# Nanobody substitutions at the surface of a guanylate kinase

Our target is guanylate kinase from the unclassified Parcubacteria group.

Target sequence: MKHLIVIAGPTGCGESSVTRGILERLKNSERFITTTSRTPRGSEKNGVDYNFISQDDFKKKIAENYFLEYSYIKNRDDYYGTPKHQIDQKIKENKILIFNYDLVGAKAIKENYPGETLSIFIVPESLDQIRKQLLARNPKMPLEDLAKRLKNAEEELKDQTEYEHILVNKYQRLGETIKNCYQLIKQSLG

Starting nanobody, numbered sequentially like the target: QVQLQESGGGLVQAGGSLRLSCAASGNSFRLYSFGWYRQAPGKERELVASISRRGSTDYADSVKGRFTISRDNAKNTVYLQMNSLKPEDTAVYYCAAEKVFMVRGISPSDITYKYWGQGTQVTVSS

This is the structural model for those sequences.
Amino acid sequence: MKHLIVIAGPTGCGESSVTRGILERLKNSERFITTTSRTPRGSEKNGVDYNFISQDDFKKKIAENYFLEYSYIKNRDDYYGTPKHQIDQKIKENKILIFNYDLVGAKAIKENYPGETLSIFIVPESLDQIRKQLLARNPKMPLEDLAKRLKNAEEELKDQTEYEHILVNKYQRLGETIKNCYQLIKQSLG
Amino acid sequence: QVQLQESGGGLVQAGGSLRLSCAASGNSFRLYSFGWYRQAPGKERELVASISRRGSTDYADSVKGRFTISRDNAKNTVYLQMNSLKPEDTAVYYCAAEKVFMVRGISPSDITYKYWGQGTQVTVSS
């Protein structure tokens, strides 16, 4: 039974929208909440987008071996980490967990929960589709930021062969993508 | 838990070339980003070249056009090709590695590297 579901994809691929569609349809599912030491941005809320803790608390938890994986980004002075005991608790509660992780995080989950993890990578039909989706989300995005995000998306697409399943999110066909993703997850649950 | 071992240093005449290698042992080489740092006597350690796990590269201005960083995931090795060497390139060269979780678009030059090799000496004579 694969109750730990990693859904990944390049920026602008619709990964968050697919995840939201799955959560609306899949009983006993929830998105796993990662822990960070950065401050919330925009409308982010503690316990929803991230578990926001202080940097000092994060360092204390590192010393306690609290995280199965963590990173520190010095130029931002930010930590990110995956608290293992929270995953274990949700498994005991019969939850299906959705992880919106990159490849480093996906490998960490698979290494710690072999045979219990399903990995899905969402891809666009083209980079132009990502451009359109980024501009739809933020029509005022500066051209320099857009170019940087498209370059990053191109680099992120190189990860797709590392995932068990690849799903194409066709432009303006999100409903089909959610349906296909849901069927994959249902089949993996047995 | 990656371990790093540099090789390929030595003495070279100005204008010459050297290729440094950084052999990595341990799990998951392809998930690491790498940097080459150097430290000359009496100077601070500086990043000269870096490469992300996906192959994106950055260079210090002082080496741009002369040095090339590359990686071979099949051999678990990172390289620094150093051409047109100058006496000011004389330093101990260090390989460094790090995995970055949950941060999109970070330049490999902005990574804080946790794992370090012991270094290899490069000496460029005039």

Every structure and binding outcome here is a computational prediction, not a measurement.

## R30Q, R53T, R54L and V103L

We begin with three binder arginines: R30 in CDR1 pairs with target E162, and R53 and R54 in CDR2 with target D159. In CDR3, V103 rests against target I73 and Y80.

The candidate is computed to be strongly unfavorable, with no reliable binding position. Removing so much positive charge opposite acidic residues may be responsible. The starting design remains our template, the best so far.

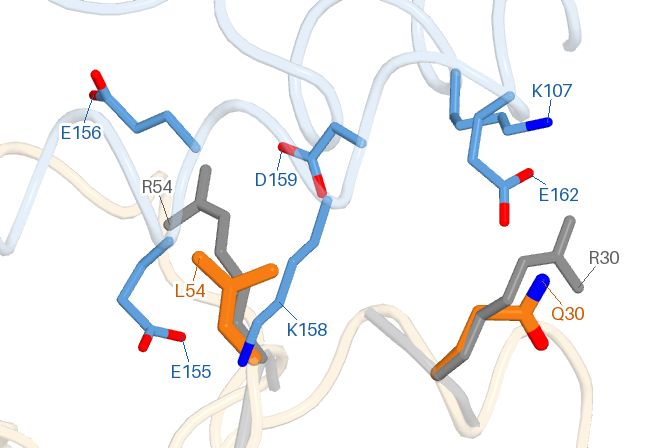
R54L and R30Q overlaid on the earlier pose, with old side chains gray, new ones orange, and target residues including E155, D159 and E162 blue. Only one of the repeated predictions is pictured each time, with dashes for its possible hydrogen bonds; some don't hold up in repeat predictions, and the text doesn't count them.

## R53W and K99D

Binder R53 pairs with target D159, and K99 in CDR3 with target E69.

This pair is computed to be very unfavorable, and its placement is uncertain. Tryptophan cannot form a salt bridge, and aspartate would probably repel E69.

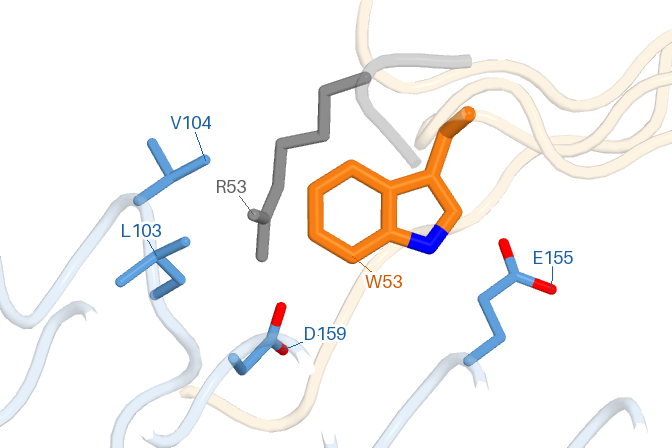
R53W beside target L103, V104, E155 and D159.

## K99R, I106V and D110N

Now three CDR3 positions: K99 pairs with target E69, I106 touches target I73, and D110 hydrogen-bonds to target N75.

The combination is computed to be favorable and becomes the template. R99 reaches both target E69 and E111, plausibly through its broader charged group. V106 keeps the I73 contact, and N110 makes a backbone hydrogen bond with target K74. We cannot separate their contributions.

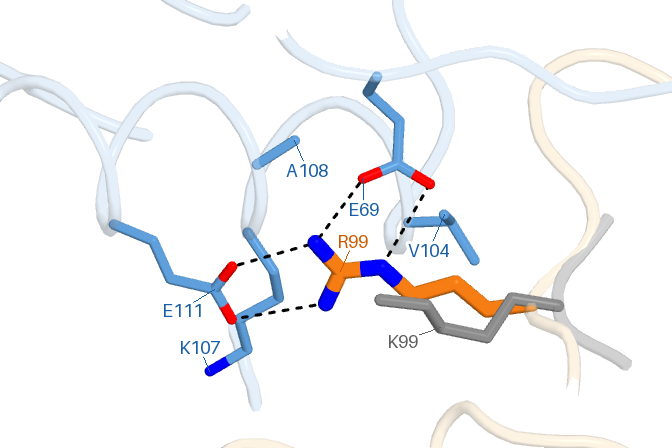
K99R with target E69, V104 and E111.

## N27R, E98Q, F101S and K114I

Binder N27 grazes target E111, and E98 grazes Y70 and S71. Binder F101 nestles among target T34, Y80, G81, Y101 and G105, while K114 hydrogen-bonds to the target's Y70 backbone.

The result is computed to be strongly unfavorable, with no dependable pose. One suspect is serine, too small to fill the ring's space.

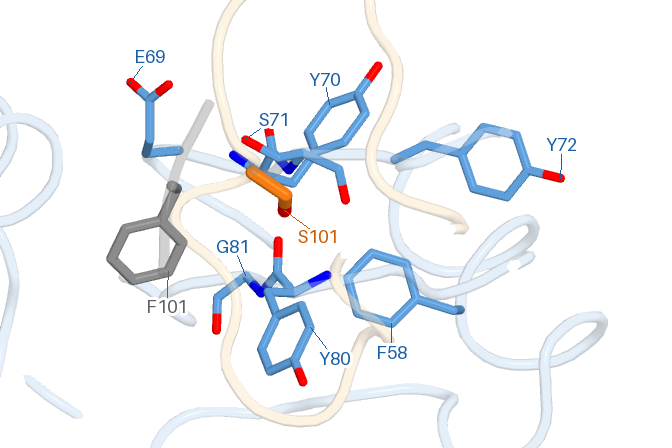
F101S overlaid on the earlier pose, near target E69, Y80 and G81.

## R99W and T112D

Binder R99 bridges target E69 and E111; T112, in CDR3, lies against target Y72.

These substitutions are computed to be highly unfavorable. D112 still touches Y72, and W99 hydrogen-bonds to E69, but the salt bridges at 99 disappear. Bulk seems a poor replacement for charge here.

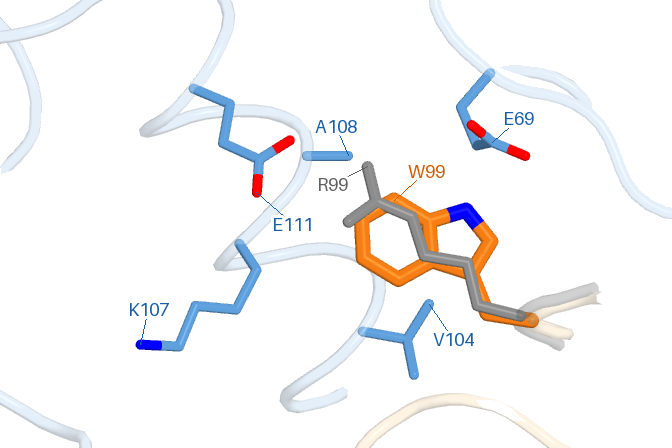
R99W among target E69, V104, K107 and E111.

## R99A and R104T

Again we change R99, the partner of target E69 and E111, this time with binder R104, which pairs with target E156.

The candidate is computed to be unfavorable. A99 retains its backbone hydrogen bond to target S71, while T104 only brushes target R76. The lost charge pairs are the likely cost.

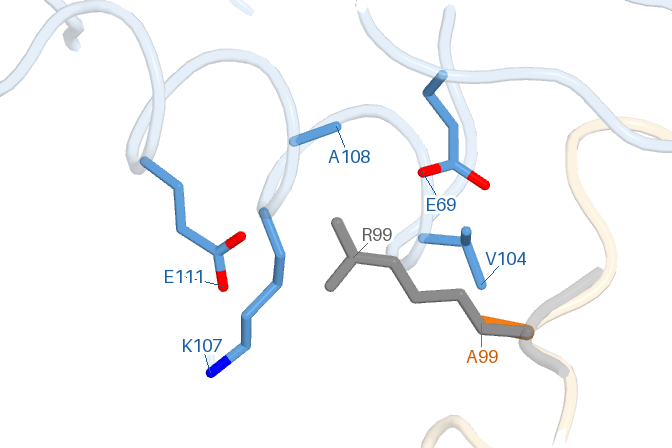
R99A with target E69, V104 and E111.

## R54K, F101I and N110S

Binder R54 pairs with target E155 and D159, F101 sits against target Y80 and G81, and N110 bonds to the backbone of target K74.

Conservative as they look, the substitutions are computed to be strongly unfavorable. No trustworthy pose emerges, so the contacts cannot tell us why.

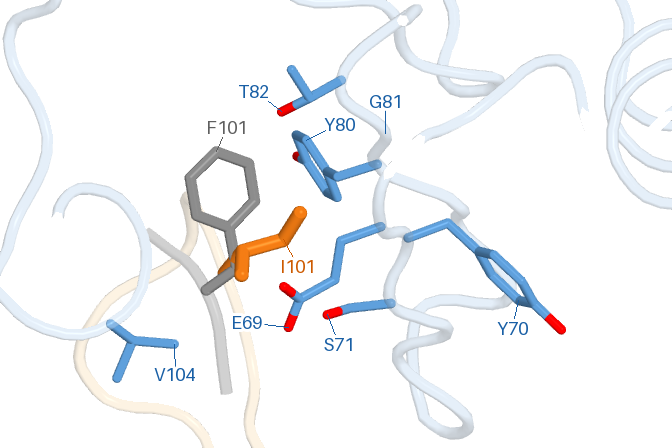
F101I near target E69, Y70, Y80 and G81.

## R54T, E98T and F101I

Here F101, beside target Y80 and G81, changes along with R54, the partner of target E155 and D159, and E98, which skims target Y70 and S71.

This set is computed to be unfavorable. I101 contacts target E69, Y70 and V104 instead, T54 hardly reaches the target, and T98 has no steady partner. Smaller side chains may leave both patches underfilled.

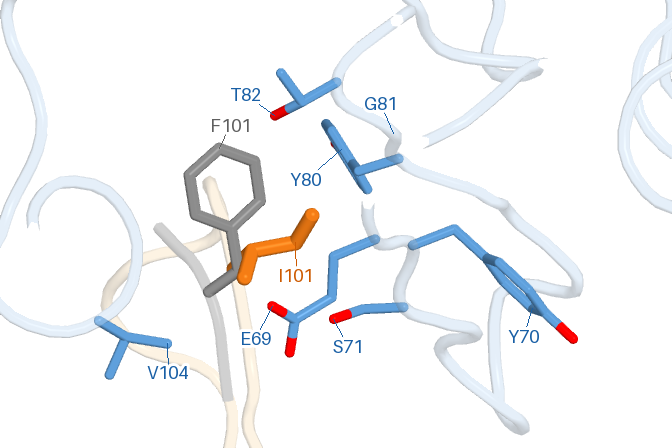
F101I beside target E69, Y70 and V104.

## R54L and S56D

In CDR2, R54 pairs with target E155 and D159, while S56 has no lasting contact.

The pair is computed to be favorable, giving us a new template. L54 lies along target helix residues N152, E155 and E156, and D56 hydrogen-bonds to N152. Close fit and a new bond apparently offset the lost salt bridges. R54L also appeared in our first candidate, so its companions matter.

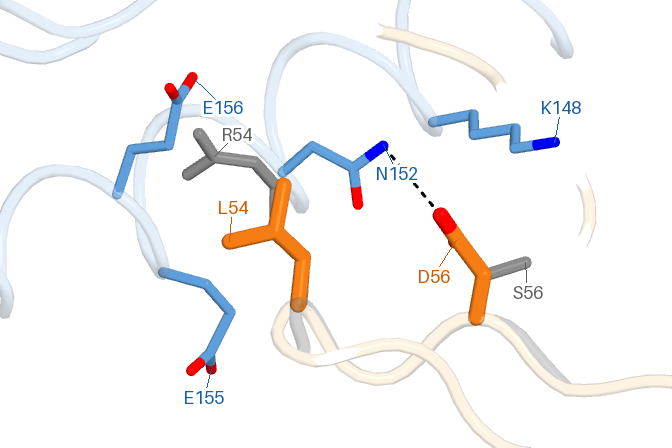
R54L and S56D near target K148, N152, E155 and E156, with the old binder overlaid on the new pose.

## L31I, L54M and D56P

In CDR1, L31 touches target L103, V104 and K107. Binder L54 lies along the target's N152–E156 stretch, and D56 bonds to N152.

Together these are computed to be unfavorable. I31 keeps the same neighbors, but both M54 and P56 lose N152, which may explain the decline.

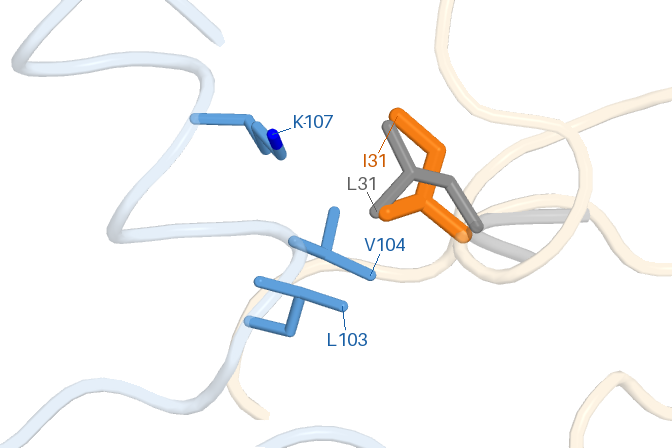
L31I against target L103, V104 and K107.

## R30K, R53S, D56N and F101D

Binder R30 and R53 both pair with target D159, D56 bonds to target N152, and F101 contacts target E69 and V104, among others.

The candidate is computed to be very unfavorable and cannot be placed reliably. An aspartate near E69 and the loss of R53's charge are both plausible causes.

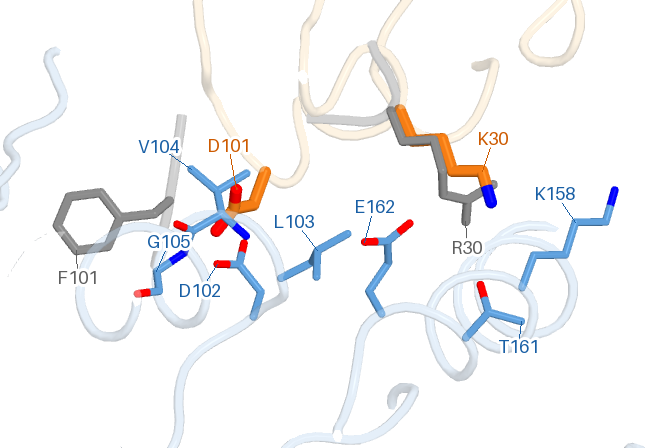
F101D and R30K overlaid on the earlier pose, near target V104, G105, K158 and E162.

## R53T, L54N and V106E

Binder R53 pairs with target D159, L54 covers target N152, E155 and E156, and V106 meets target I73.

This trio is computed to be strongly unfavorable, again without a settled pose. It removes a positive charge and turns two hydrophobic side chains polar; any of these could hurt.

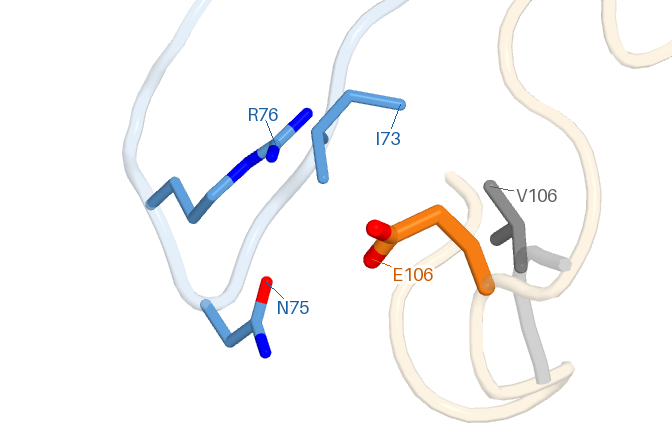
V106E near target I73, N75 and R76.

## S28D, M102R, V103Y and R104P

In CDR1, S28 has no steady partner. In CDR3, M102 touches target Y101, V103 touches target I73 and Y80, and R104 pairs with target E15 and E156.

The four are computed to be favorable, and we carry them forward as the template. R102 takes over the E15 and E156 salt bridges, while P104 settles against target Y50 and Y80. Y103 fits against target T34 and Y80, hydrogen-bonding to E69 and T82. The loop seems to gain contact while preserving its charge pairing. Not everything looks helpful: D28 sits near the like-charged target E111, and binder R99 loses E69.

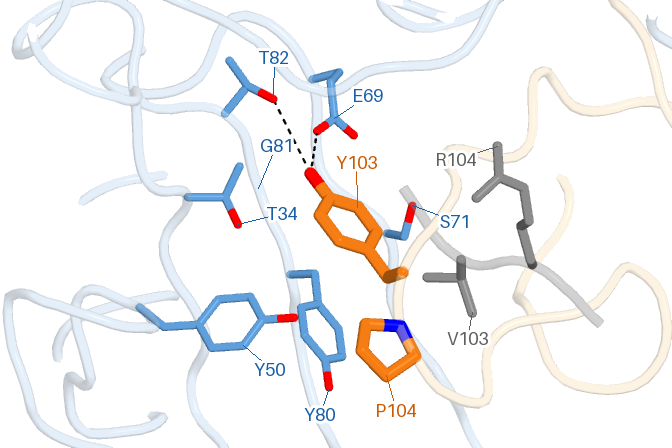
V103Y and R104P among target T34, Y50, E69, Y80 and T82.

## R102Y and T112W

Binder R102 bridges target E15 and E156, and T112 shares a backbone hydrogen bond with target Y72.

The pair is computed to be unfavorable. W112 keeps that bond, but Y102 merely grazes target D102. With binder 104 now proline, the acidic patch probably misses its arginine.

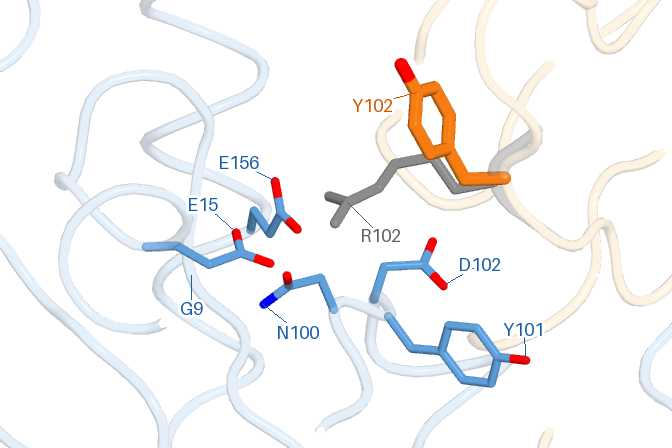
R102Y near target E15, D102 and E156.

## R99M, N110R and I111V

Binder R99 pairs with target E111, N110 bonds to the target's K74 backbone, and I111 lightly touches target Y72 and K74.

These substitutions are computed to be unfavorable. V111 gains contact with target S71 and I73, but M99 and R110 make only glancing contacts. Their lost salt bridge and hydrogen bond likely outweigh the gain.

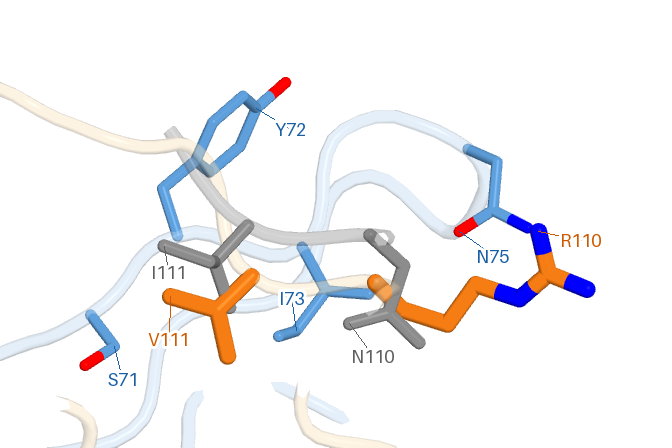
N110R and I111V beside target S71, Y72, I73 and N75.

## V100I and T112V

In CDR3, V100 just brushes target V104, and T112 lies against target Y72, bonded backbone to backbone.

The change is computed to be about neutral, and the template stays. I100 remains peripheral, while V112 keeps the bond and adds contact with target K74. Threonine's hydroxyl appears dispensable here.

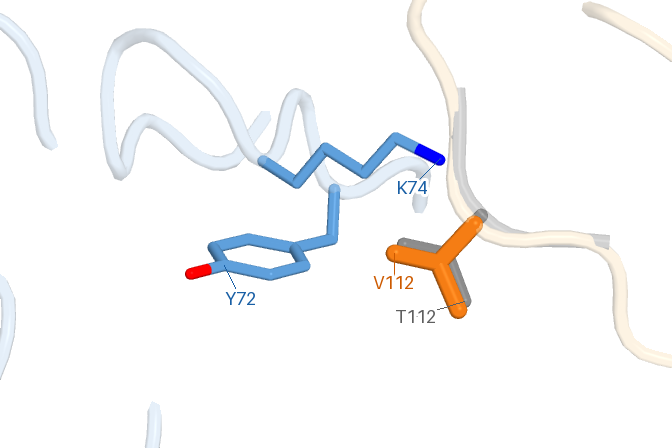
T112V with target Y72 and K74.

## R53L and K114V

In this template, R53 pairs with target D102, E156 and D159, whereas binder K114 has no steady contact.

The candidate is computed to be strongly unfavorable, and its pose is uncertain. R53L is the likelier cause, since leucine cannot balance that acidic cluster, though K114V is not tested alone.

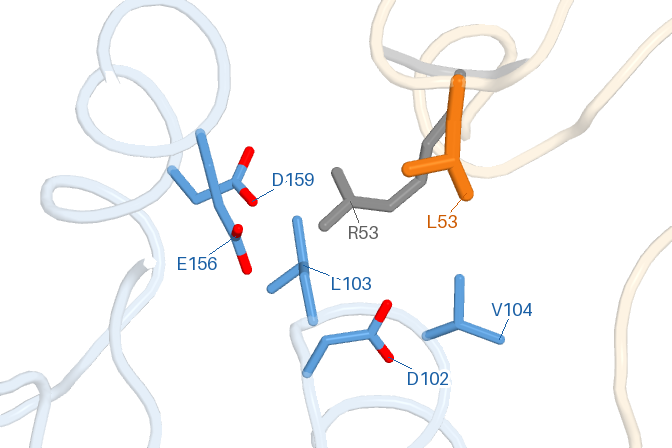
R53L overlaid on the earlier pose, near target D102, E156 and D159.

## L54S, V100R, F101Y and I111V

Binder L54 lies along target N152, E155 and E156, and F101 contacts target E69, V104, G105 and A108. Binder V100 grazes target V104, and I111 grazes Y72 and K74.

This set is computed to be highly unfavorable. S54 hydrogen-bonds to N152, R100 stays peripheral, and V111 touches target I73. Binder Y101 loses A108, and R53 loses target D102, but these modest shifts do not fully explain so large a drop.

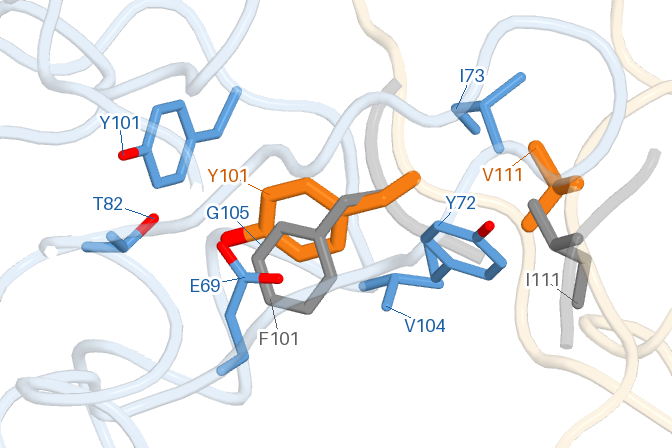
F101Y and I111V near target E69, I73, V104 and G105.

## What this target wants

The best design carries S28D, R54L, S56D, K99R, M102R, V103Y, R104P, I106V and D110N. It is computed to be far more favorable than the start, with a confidently modelled interface.

Final sequence: QVQLQESGGGLVQAGGSLRLSCAASGNDFRLYSFGWYRQAPGKERELVASISRLGDTDYADSVKGRFTISRDNAKNTVYLQMNSLKPEDTAVYYCAAERVFRYPGVSPSNITYKYWGQGTQVTVSS

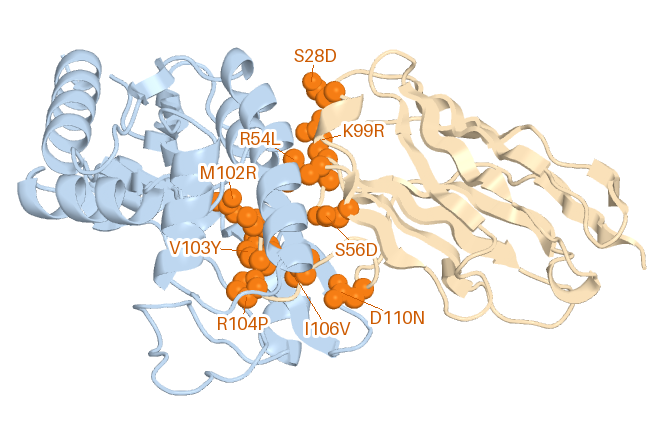
The whole final complex, with the target pale blue, the binder pale orange, and side chains that differ from the start as orange spheres.

Because substitutions always come in groups, each positional lesson is an inference. The predictions favor arginines facing the target's acids: binder R53 at D102, E156 and D159; R99 at E111; R102 at E15 and E156; and R30 at D159 and E162.

They also favor close-fitting rings, with binder F101 against target V104, G105 and A108, and Y103 bonding to target E69 and T82 while P104 meets Y50 and Y80. Binder L54 and D56 suit the helix around target N152. Hydrophobic L31 and V106 cover target L103 and I73, respectively, while binder 110 and 112 supply backbone bonds to target K74 and Y72.

The predictions argue against removing positive charge at binder 53 or 99, leaving target E15 without an arginine partner, or replacing binder F101, even with tyrosine.